How can a small helical protein grip a surface that mixes greasy side chains with charged ones? Hydrophobic groups gain by leaving water, while charges give it up at a cost unless they find partners. The target posing this problem is a MarR family transcriptional regulator from Paracoccus, described as a regulator for hemolysin.

Target sequence: MPDQSPIAATLFRLLKELRSNYDEQVRELGLSFSRARVLSALMRHEGGTQAELAQAMGIEAPSLKRQLDLLEAEGLVERRGLPGDARKRALFLTAQARALPITGYMDSIHEKLVEGFTPEEQARLHDALKRLADNAARMNQK

Starting minibinder, 69 residues: PSPGDRLIRRLFAQFSTALDAILRASYQALRVAIAEAERQGRRGRRAERRLRRIARDFLEFIRDLYGVN

Predicted starting complex, target first:
Amino acid sequence: MPDQSPIAATLFRLLKELRSNYDEQVRELGLSFSRARVLSALMRHEGGTQAELAQAMGIEAPSLKRQLDLLEAEGLVERRGLPGDARKRALFLTAQARALPITGYMDSIHEKLVEGFTPEEQARLHDALKRLADNAARMNQK
Amino acid sequence: PSPGDRLIRRLFAQFSTALDAILRASYQALRVAIAEAERQGRRGRRAERRLRRIARDFLEFIRDLYGVN
């Protein structure tokens, strides 16, 4: 690789460690990455229809339906009738699905990563990372 | 903008935690490194290919985390 700043190298290493952690958790749960991705998407789009979720995920409806049927059979997803149109079903995570480590992974791992940081340290880190990202984005604009 | 740039912009319109900032900063740093390798022309092609593979892997991870394609 080309020479990199210590900051960039640290960021790439952090992402590598996070990816490894995520992959291990998916493997331990016996989930496919496709099903794990559906759970993550549903966490962010609860209460929507299957068509809306497929659109948000950018995948085809038959593929999503197949994954949802499997997840429902496993007790991880449920369908509920919508107010005003009983023929339409809204999608929800079950309590069992919410308990899985990979559901809401971004929120749960954040707390572990900043463990031992004060709120002031966390705010400074967040601001610094935002400024770095903004600077880099300006360099990438044409 | 690249498809990856559009994905990152869309996600960071919705999510702004410290971890989201780490992911955004890391992707942008990788884009800068790719641009540097491109400027080196023939000398930078090998590094550019490696960096673009890393970027694809990072975007796939981001897609997994946010549940998007």

All structures and binding outcomes here are computed, with no experiment behind them. Each variant is made from, and compared with, the incumbent, the best design so far.

## Variant 1

Q: Binder Gln28 touches target Ala133, Ala136 and Ala137 and hydrogen-bonds to Asn140; binder Leu65 meets target Tyr22, Tyr105 and Met106. Do Q28S and L65M make the binder stickier?

A: No, it is predicted to be less sticky, and the incumbent stays. No reliable pose emerges, so contacts cannot show which substitution is responsible.

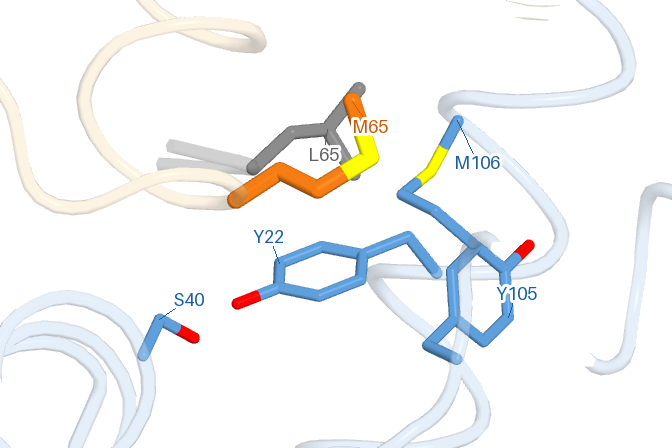
L65M, with the old side chain gray, the new one orange, and target Tyr22, Tyr105 and Met106 blue. Each close-up shows one of several predicted models, with close polar atoms joined by dashes; the discussion ignores those that don't recur across predictions.

## Variant 2

Q: Binder Ala18 rests against target His126. What happens to binding with A18I?

A: Predicted binding improves, and A18I is carried forward. Ile18 keeps that contact and reaches target His110, Gln122 and Leu125. The larger, branched hydrophobe probably fills space that a methyl group leaves empty.

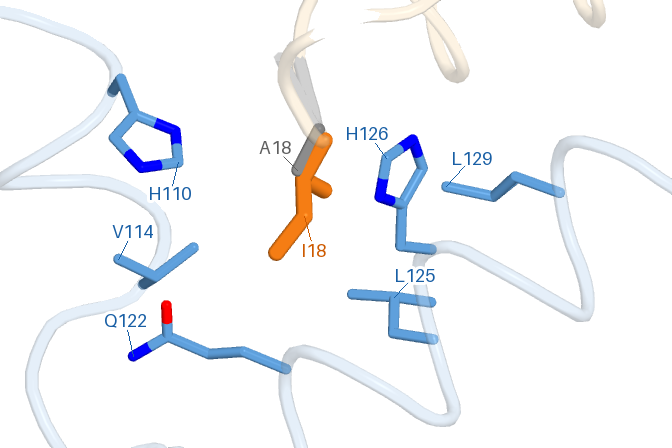
A18I beside target His110, Gln122, Leu125 and His126.

## Variant 3

Q: Binder Leu19 touches target Met106, and binder Ala29 touches target Phe12. Do L19F and A29L damage binding?

A: They don't; modelled binding is stable, and the incumbent stays. Phe19 adds target Leu18, Ile109 and Leu113, while Leu29 adds target Ala8 and Leu132. Wider contact alone does not guarantee a better prediction.

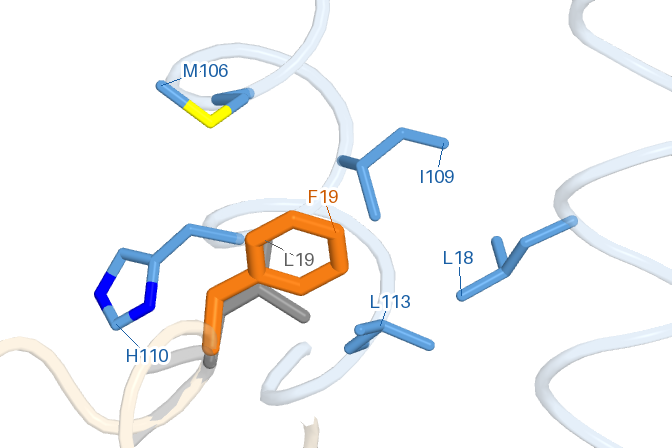
L19F beside target Leu18, Met106, Ile109 and Leu113.

## Variant 4

Q: Binder Arg31 grazes target Asn140, and binder Phe58 lies against target Leu15. Briefly: R31K plus F58V, and binding?

A: The pair improves predicted binding, and both are kept. Lys31 settles against target Asn140, and Val58 still reaches target Leu15. Smaller side chains may fit more comfortably, but neither substitution is tested alone.

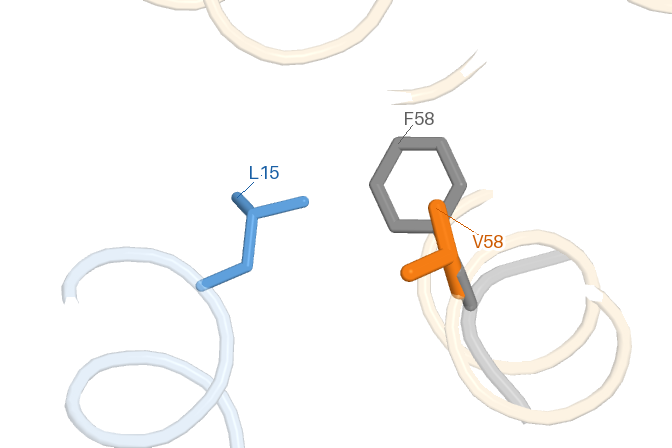
F58V beside target Leu15.

## Variant 5

Q: Binder Ile18 nestles among target His110, Gln122, Leu125 and His126; binder Arg63 skims target Arg37. Is binding worse or better with I18K and R63D?

A: Far worse, by prediction; the incumbent stays. Asp63 forms a salt bridge with target Arg37, but Lys18 only brushes target His126, and binder Ala21 and Ala25 lose their packing. Lost hydrophobic burial plausibly outweighs the new charge pair.

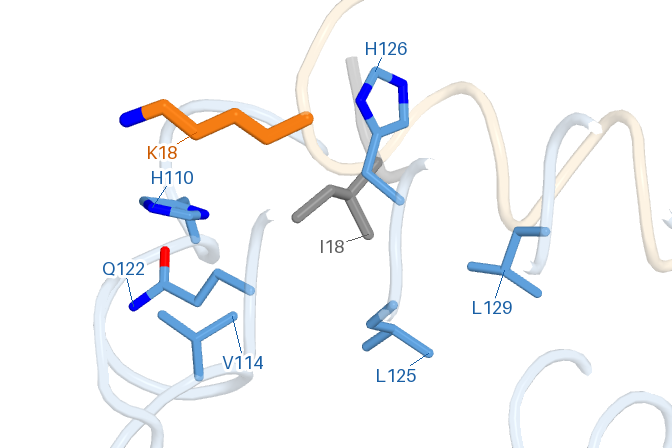
I18K beside target His110, Gln122, Leu125 and His126.

## Variant 6

Q: Binder Glu60 and Asp64 both form salt bridges with target Arg37. Asp64 also pairs with target Arg19 and contacts Tyr22 and Ser40. Do E60M and D64P make the binder stickier?

A: No, it is expected to be far less sticky, and neither is kept. The pose is too uncertain to assign contacts. Removing both acids and placing proline inside a helix are each plausible causes.

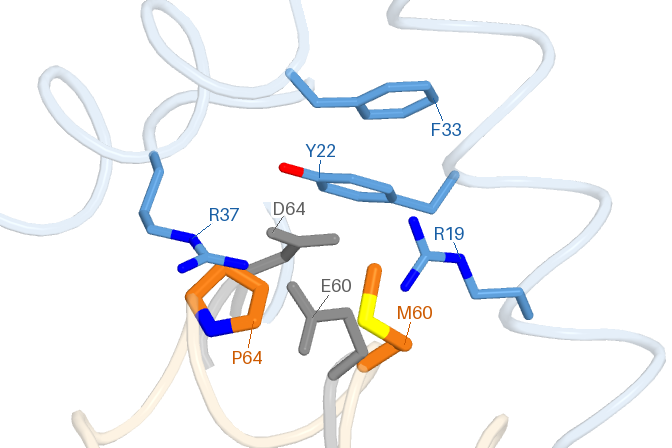
D64P and E60M laid onto the incumbent's pose, with target Arg19, Tyr22, Phe33 and Arg37.

## Variant 7

Q: Binder Leu30 touches target Phe12; binder Phe61 lies against target Leu18, Arg19 and Tyr22. What happens if we go with L30F and F61L?

A: Computed binding gets much weaker, so the incumbent stays. Leu61 keeps the same partners and Phe30 adds target Leu15, but binder Leu23 and Ala29 lose target Leu15 and Phe12, respectively. The added ring may crowd its neighbours, though the two effects are not separated.

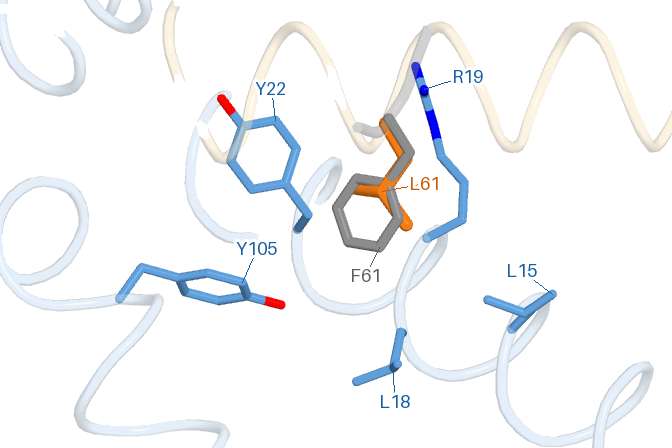
F61L beside target Leu18, Arg19 and Tyr22.

## Variant 8

Q: Binder Val32 contacts target Ala136, Met139 and Asn140; binder Phe61 covers target Leu18, Arg19 and Tyr22. Do V32W and F61D damage binding?

A: They do; predicted binding suffers badly, and both are dropped. No dependable pose is found. Tryptophan may be too bulky, or aspartate too costly to bury where a nonpolar ring sat.

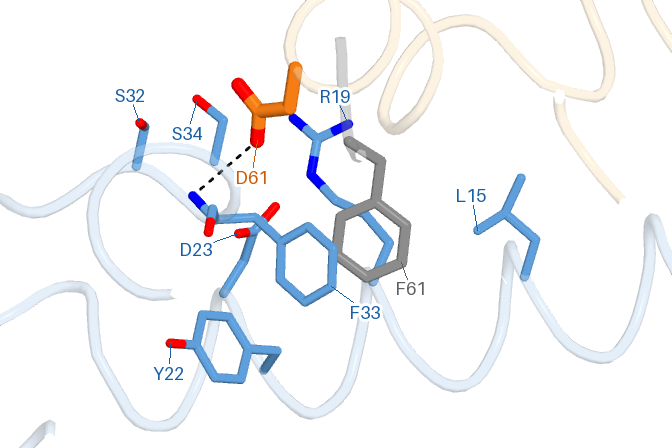
F61D with target Leu15, Arg19, Tyr22 and Phe33.

## Variant 9

Q: Binder Ser26 touches target Leu15. Briefly: S26A and binding?

A: Essentially no predicted effect, so the incumbent stays. Ala26 touches target Phe12 as well as Leu15. The serine hydroxyl appears dispensable against this greasy patch.

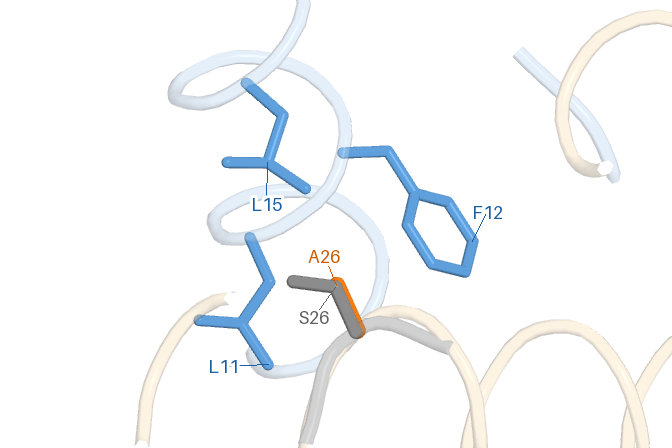
S26A beside target Leu11, Phe12 and Leu15.

## Variant 10

Q: In the binder's tail, Gly67 skims target Arg37, Ser40, Ala41 and Met57. Binder Asn69 hydrogen-bonds to target Arg37 and the Met57 backbone and touches Ile59. Is binding worse or better with G67S and N69W?

A: Much worse in the model; neither is kept. Ser67 only grazes the target, Trp69 finds no lasting partner, and binder Glu60 loses its salt bridge to target Arg37. Added bulk or the loss of glycine's flexibility may dislodge the tail.

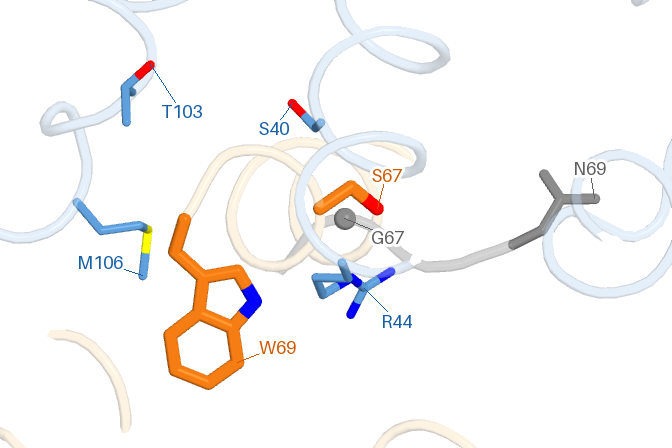
N69W and G67S, with the old binder laid onto the new pose, and target Ser40, Arg44, Thr103 and Met106.

## Variant 11

Q: Binder Gln28 lies on target Ala136 and Ala137 and hydrogen-bonds to Asn140; binder Asn69 holds target Arg37, Met57 and Ile59. Do Q28A and N69F make the binder stickier?

A: No, less sticky by prediction, and the incumbent stays. Ala28 hardly reaches the target. Phe69 keeps the backbone bond to target Met57 but rests against Arg37 without hydrogen-bonding. Lost hydrogen bonds at either position could explain the decline.

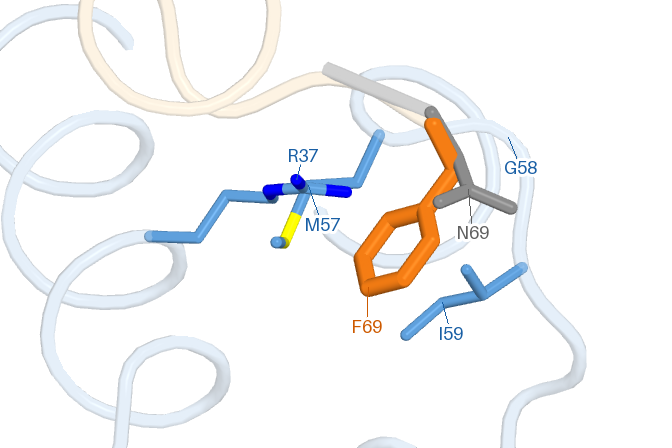
N69F beside target Arg37, Met57, Gly58 and Ile59.

## Variant 12

Q: Binder Leu23 touches target Leu15; binder Phe61 meets target Leu18, Arg19 and Tyr22. What happens to binding with L23F and F61L?

A: Nothing really; predicted binding is roughly unchanged, and neither is carried forward. Both positions keep their partners. Leu61 is tolerable here, which casts suspicion on L30F in variant 7, although Phe23 could be masking a cost.

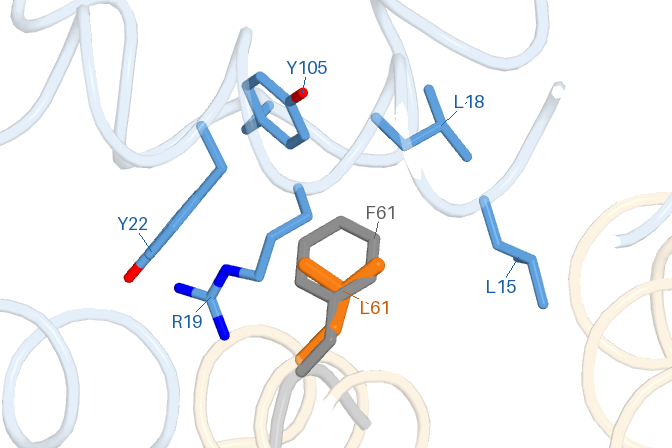
F61L with target Leu15, Leu18, Arg19, Tyr22 and Tyr105.

## Variant 13

Q: Binder Phe15, in a loop, leans on target Arg44, while helical binder Ala33 has no consistent partner. Do F15P and A33M damage binding?

A: They don't; computed binding improves, and both join the incumbent. The Pro15 backbone hydrogen-bonds to target His126, and Met33 reaches target Phe12, which binder Ala29 releases. A stiffer loop, longer hydrophobic reach, or both may help.

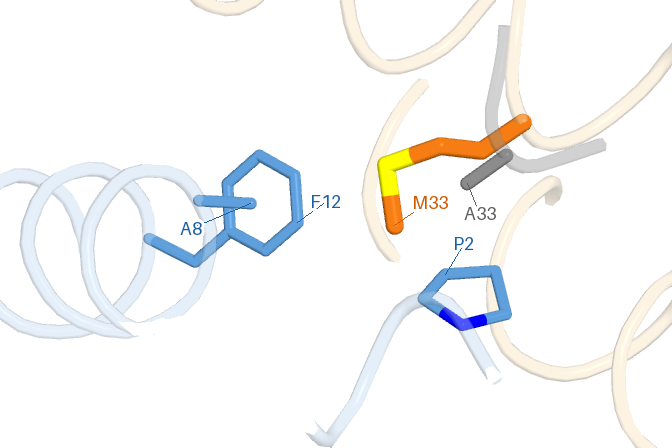
A33M beside target Pro2, Ala8 and Phe12.

## Variant 14

Q: Binder Arg24 touches target Ala133 and forms a salt bridge with Asp134; binder Leu51 makes no regular target contact. Briefly: R24A plus L51P, and binding?

A: The pair impairs predicted binding and is dropped. Ala24 loses the salt bridge, Pro51 stays off the interface, and binder Leu23 and Val58 lose target Leu15. The missing charge may matter, and proline could distort its helix without touching the target.

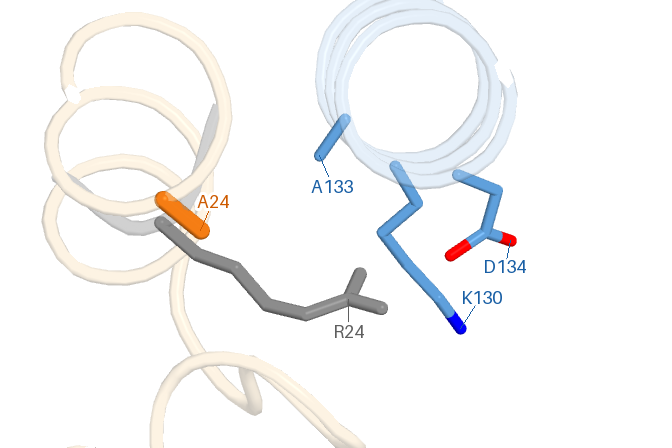
R24A beside target Lys130, Ala133 and Asp134.

## Variant 15

Q: Binder Ile18 contacts target His110, Gln122, Leu125 and His126; binder Phe61 contacts target Leu18, Arg19 and Tyr22. Is binding worse or better with I18K and F61M?

A: Far worse, as modelled; the incumbent stays. Lys18 loses its packing against target Leu125 and His126, and Met61 trades target Tyr22 for Leu15. Both Lys18 variants fall sharply, suggesting that this pocket disfavors a positive charge, though neither isolates it.

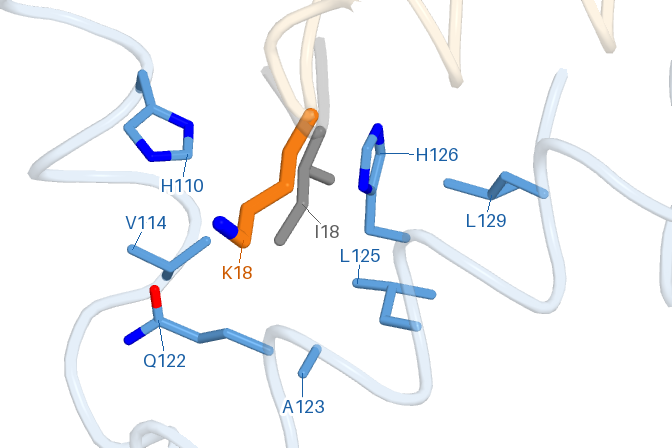
I18K with target His110, Val114, Gln122, Leu125 and His126.

## Variant 16

Q: Binder Leu19 now only brushes target Leu18 and Met106, and binder Leu23 touches target Leu15. Do L19M and L23F make the binder stickier?

A: Yes, it is predicted to be stickier, and both are kept. Met19 sits against target Leu18 and Met106, while Phe23 spans target Leu15 and Met106. One helical turn apart, the flexible chain and the ring may fill this hydrophobic surface together; their separate shares are unknown.

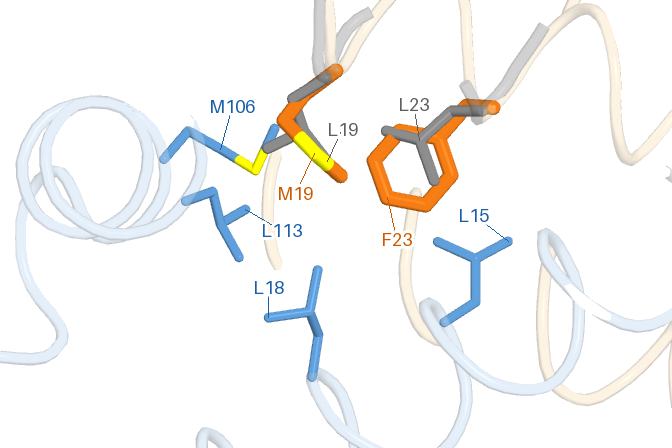
L19M and L23F beside target Leu15, Leu18, Met106 and Leu113.

## Variant 17

Q: Binder Val58 touches target Leu15, and binder Arg63 grazes target Arg37. What happens to binding with V58E and R63M?

A: Predicted binding gets much weaker, and the incumbent stays. Glu58 still lies against target Leu15, Met63 has no stable partner, and binder Asp64 loses its salt bridge to target Arg19. A carboxylate pressed against leucine is a likely penalty, though losing binder Arg63 may contribute.

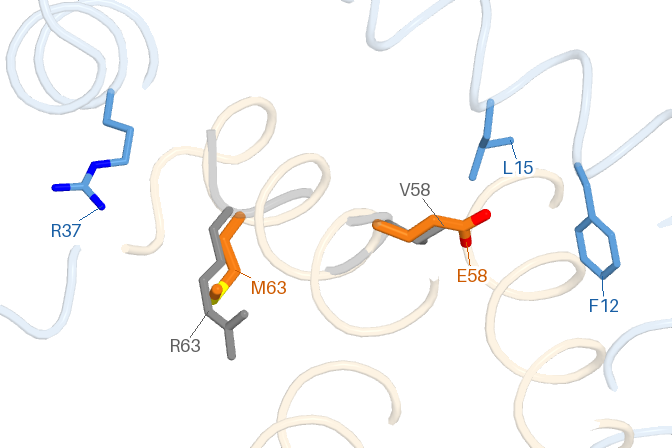
V58E and R63M with target Phe12, Leu15 and Arg37.

## What this target wants

The best design is variant 16, predicted to bind far better than the start. It carries F15P, A18I, L19M, L23F, R31K, A33M and F58V.

Final sequence: PSPGDRLIRRLFAQPSTIMDAIFRASYQALKVMIAEAERQGRRGRRAERRLRRIARDVLEFIRDLYGVN

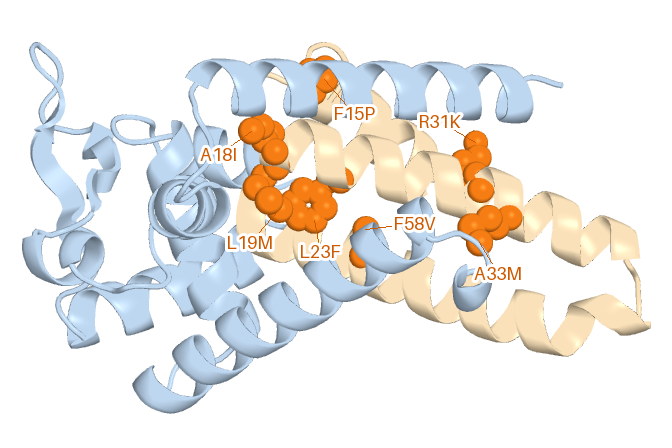
The final complex, with the target pale blue, the binder pale orange, and side chains that differ from the start as orange spheres.

The predictions favor a hydrophobic face built from two binder helices. The clearest preference is isoleucine at binder position 18, beside target Leu125 and His126, the only gain traced to a single substitution. Binder Met19, Ile22, Phe23 and Val58 together cover target Leu15, Leu18 and Met106. Binder Leu30 and Met33 meet target Phe12, and binder Phe61 and Leu65 meet target Tyr22. Binder Pro15 and Lys31 belong to favorable pairs, with their own contributions unresolved.

Around that face, the predictions favor keeping matched polar partners: binder Glu60 and Asp64 for target Arg37 and Arg19, binder Arg24 for target Asp134, and binder Gln28 for target Asn140. They also favor retaining binder Gly67 and Asn69, with the tail hydrogen-bonded to target Arg37 and Met57.

The cautions come from paired substitutions and are therefore inferences. The predictions disfavor lysine at binder position 18, acids at 58 or 61, proline within the helix that carries 51 and 64, shortening Gln28, and large aromatics at 30, 32 or 69. They reward side chains that suit the local space and polarity more reliably than ones that simply touch more of the target.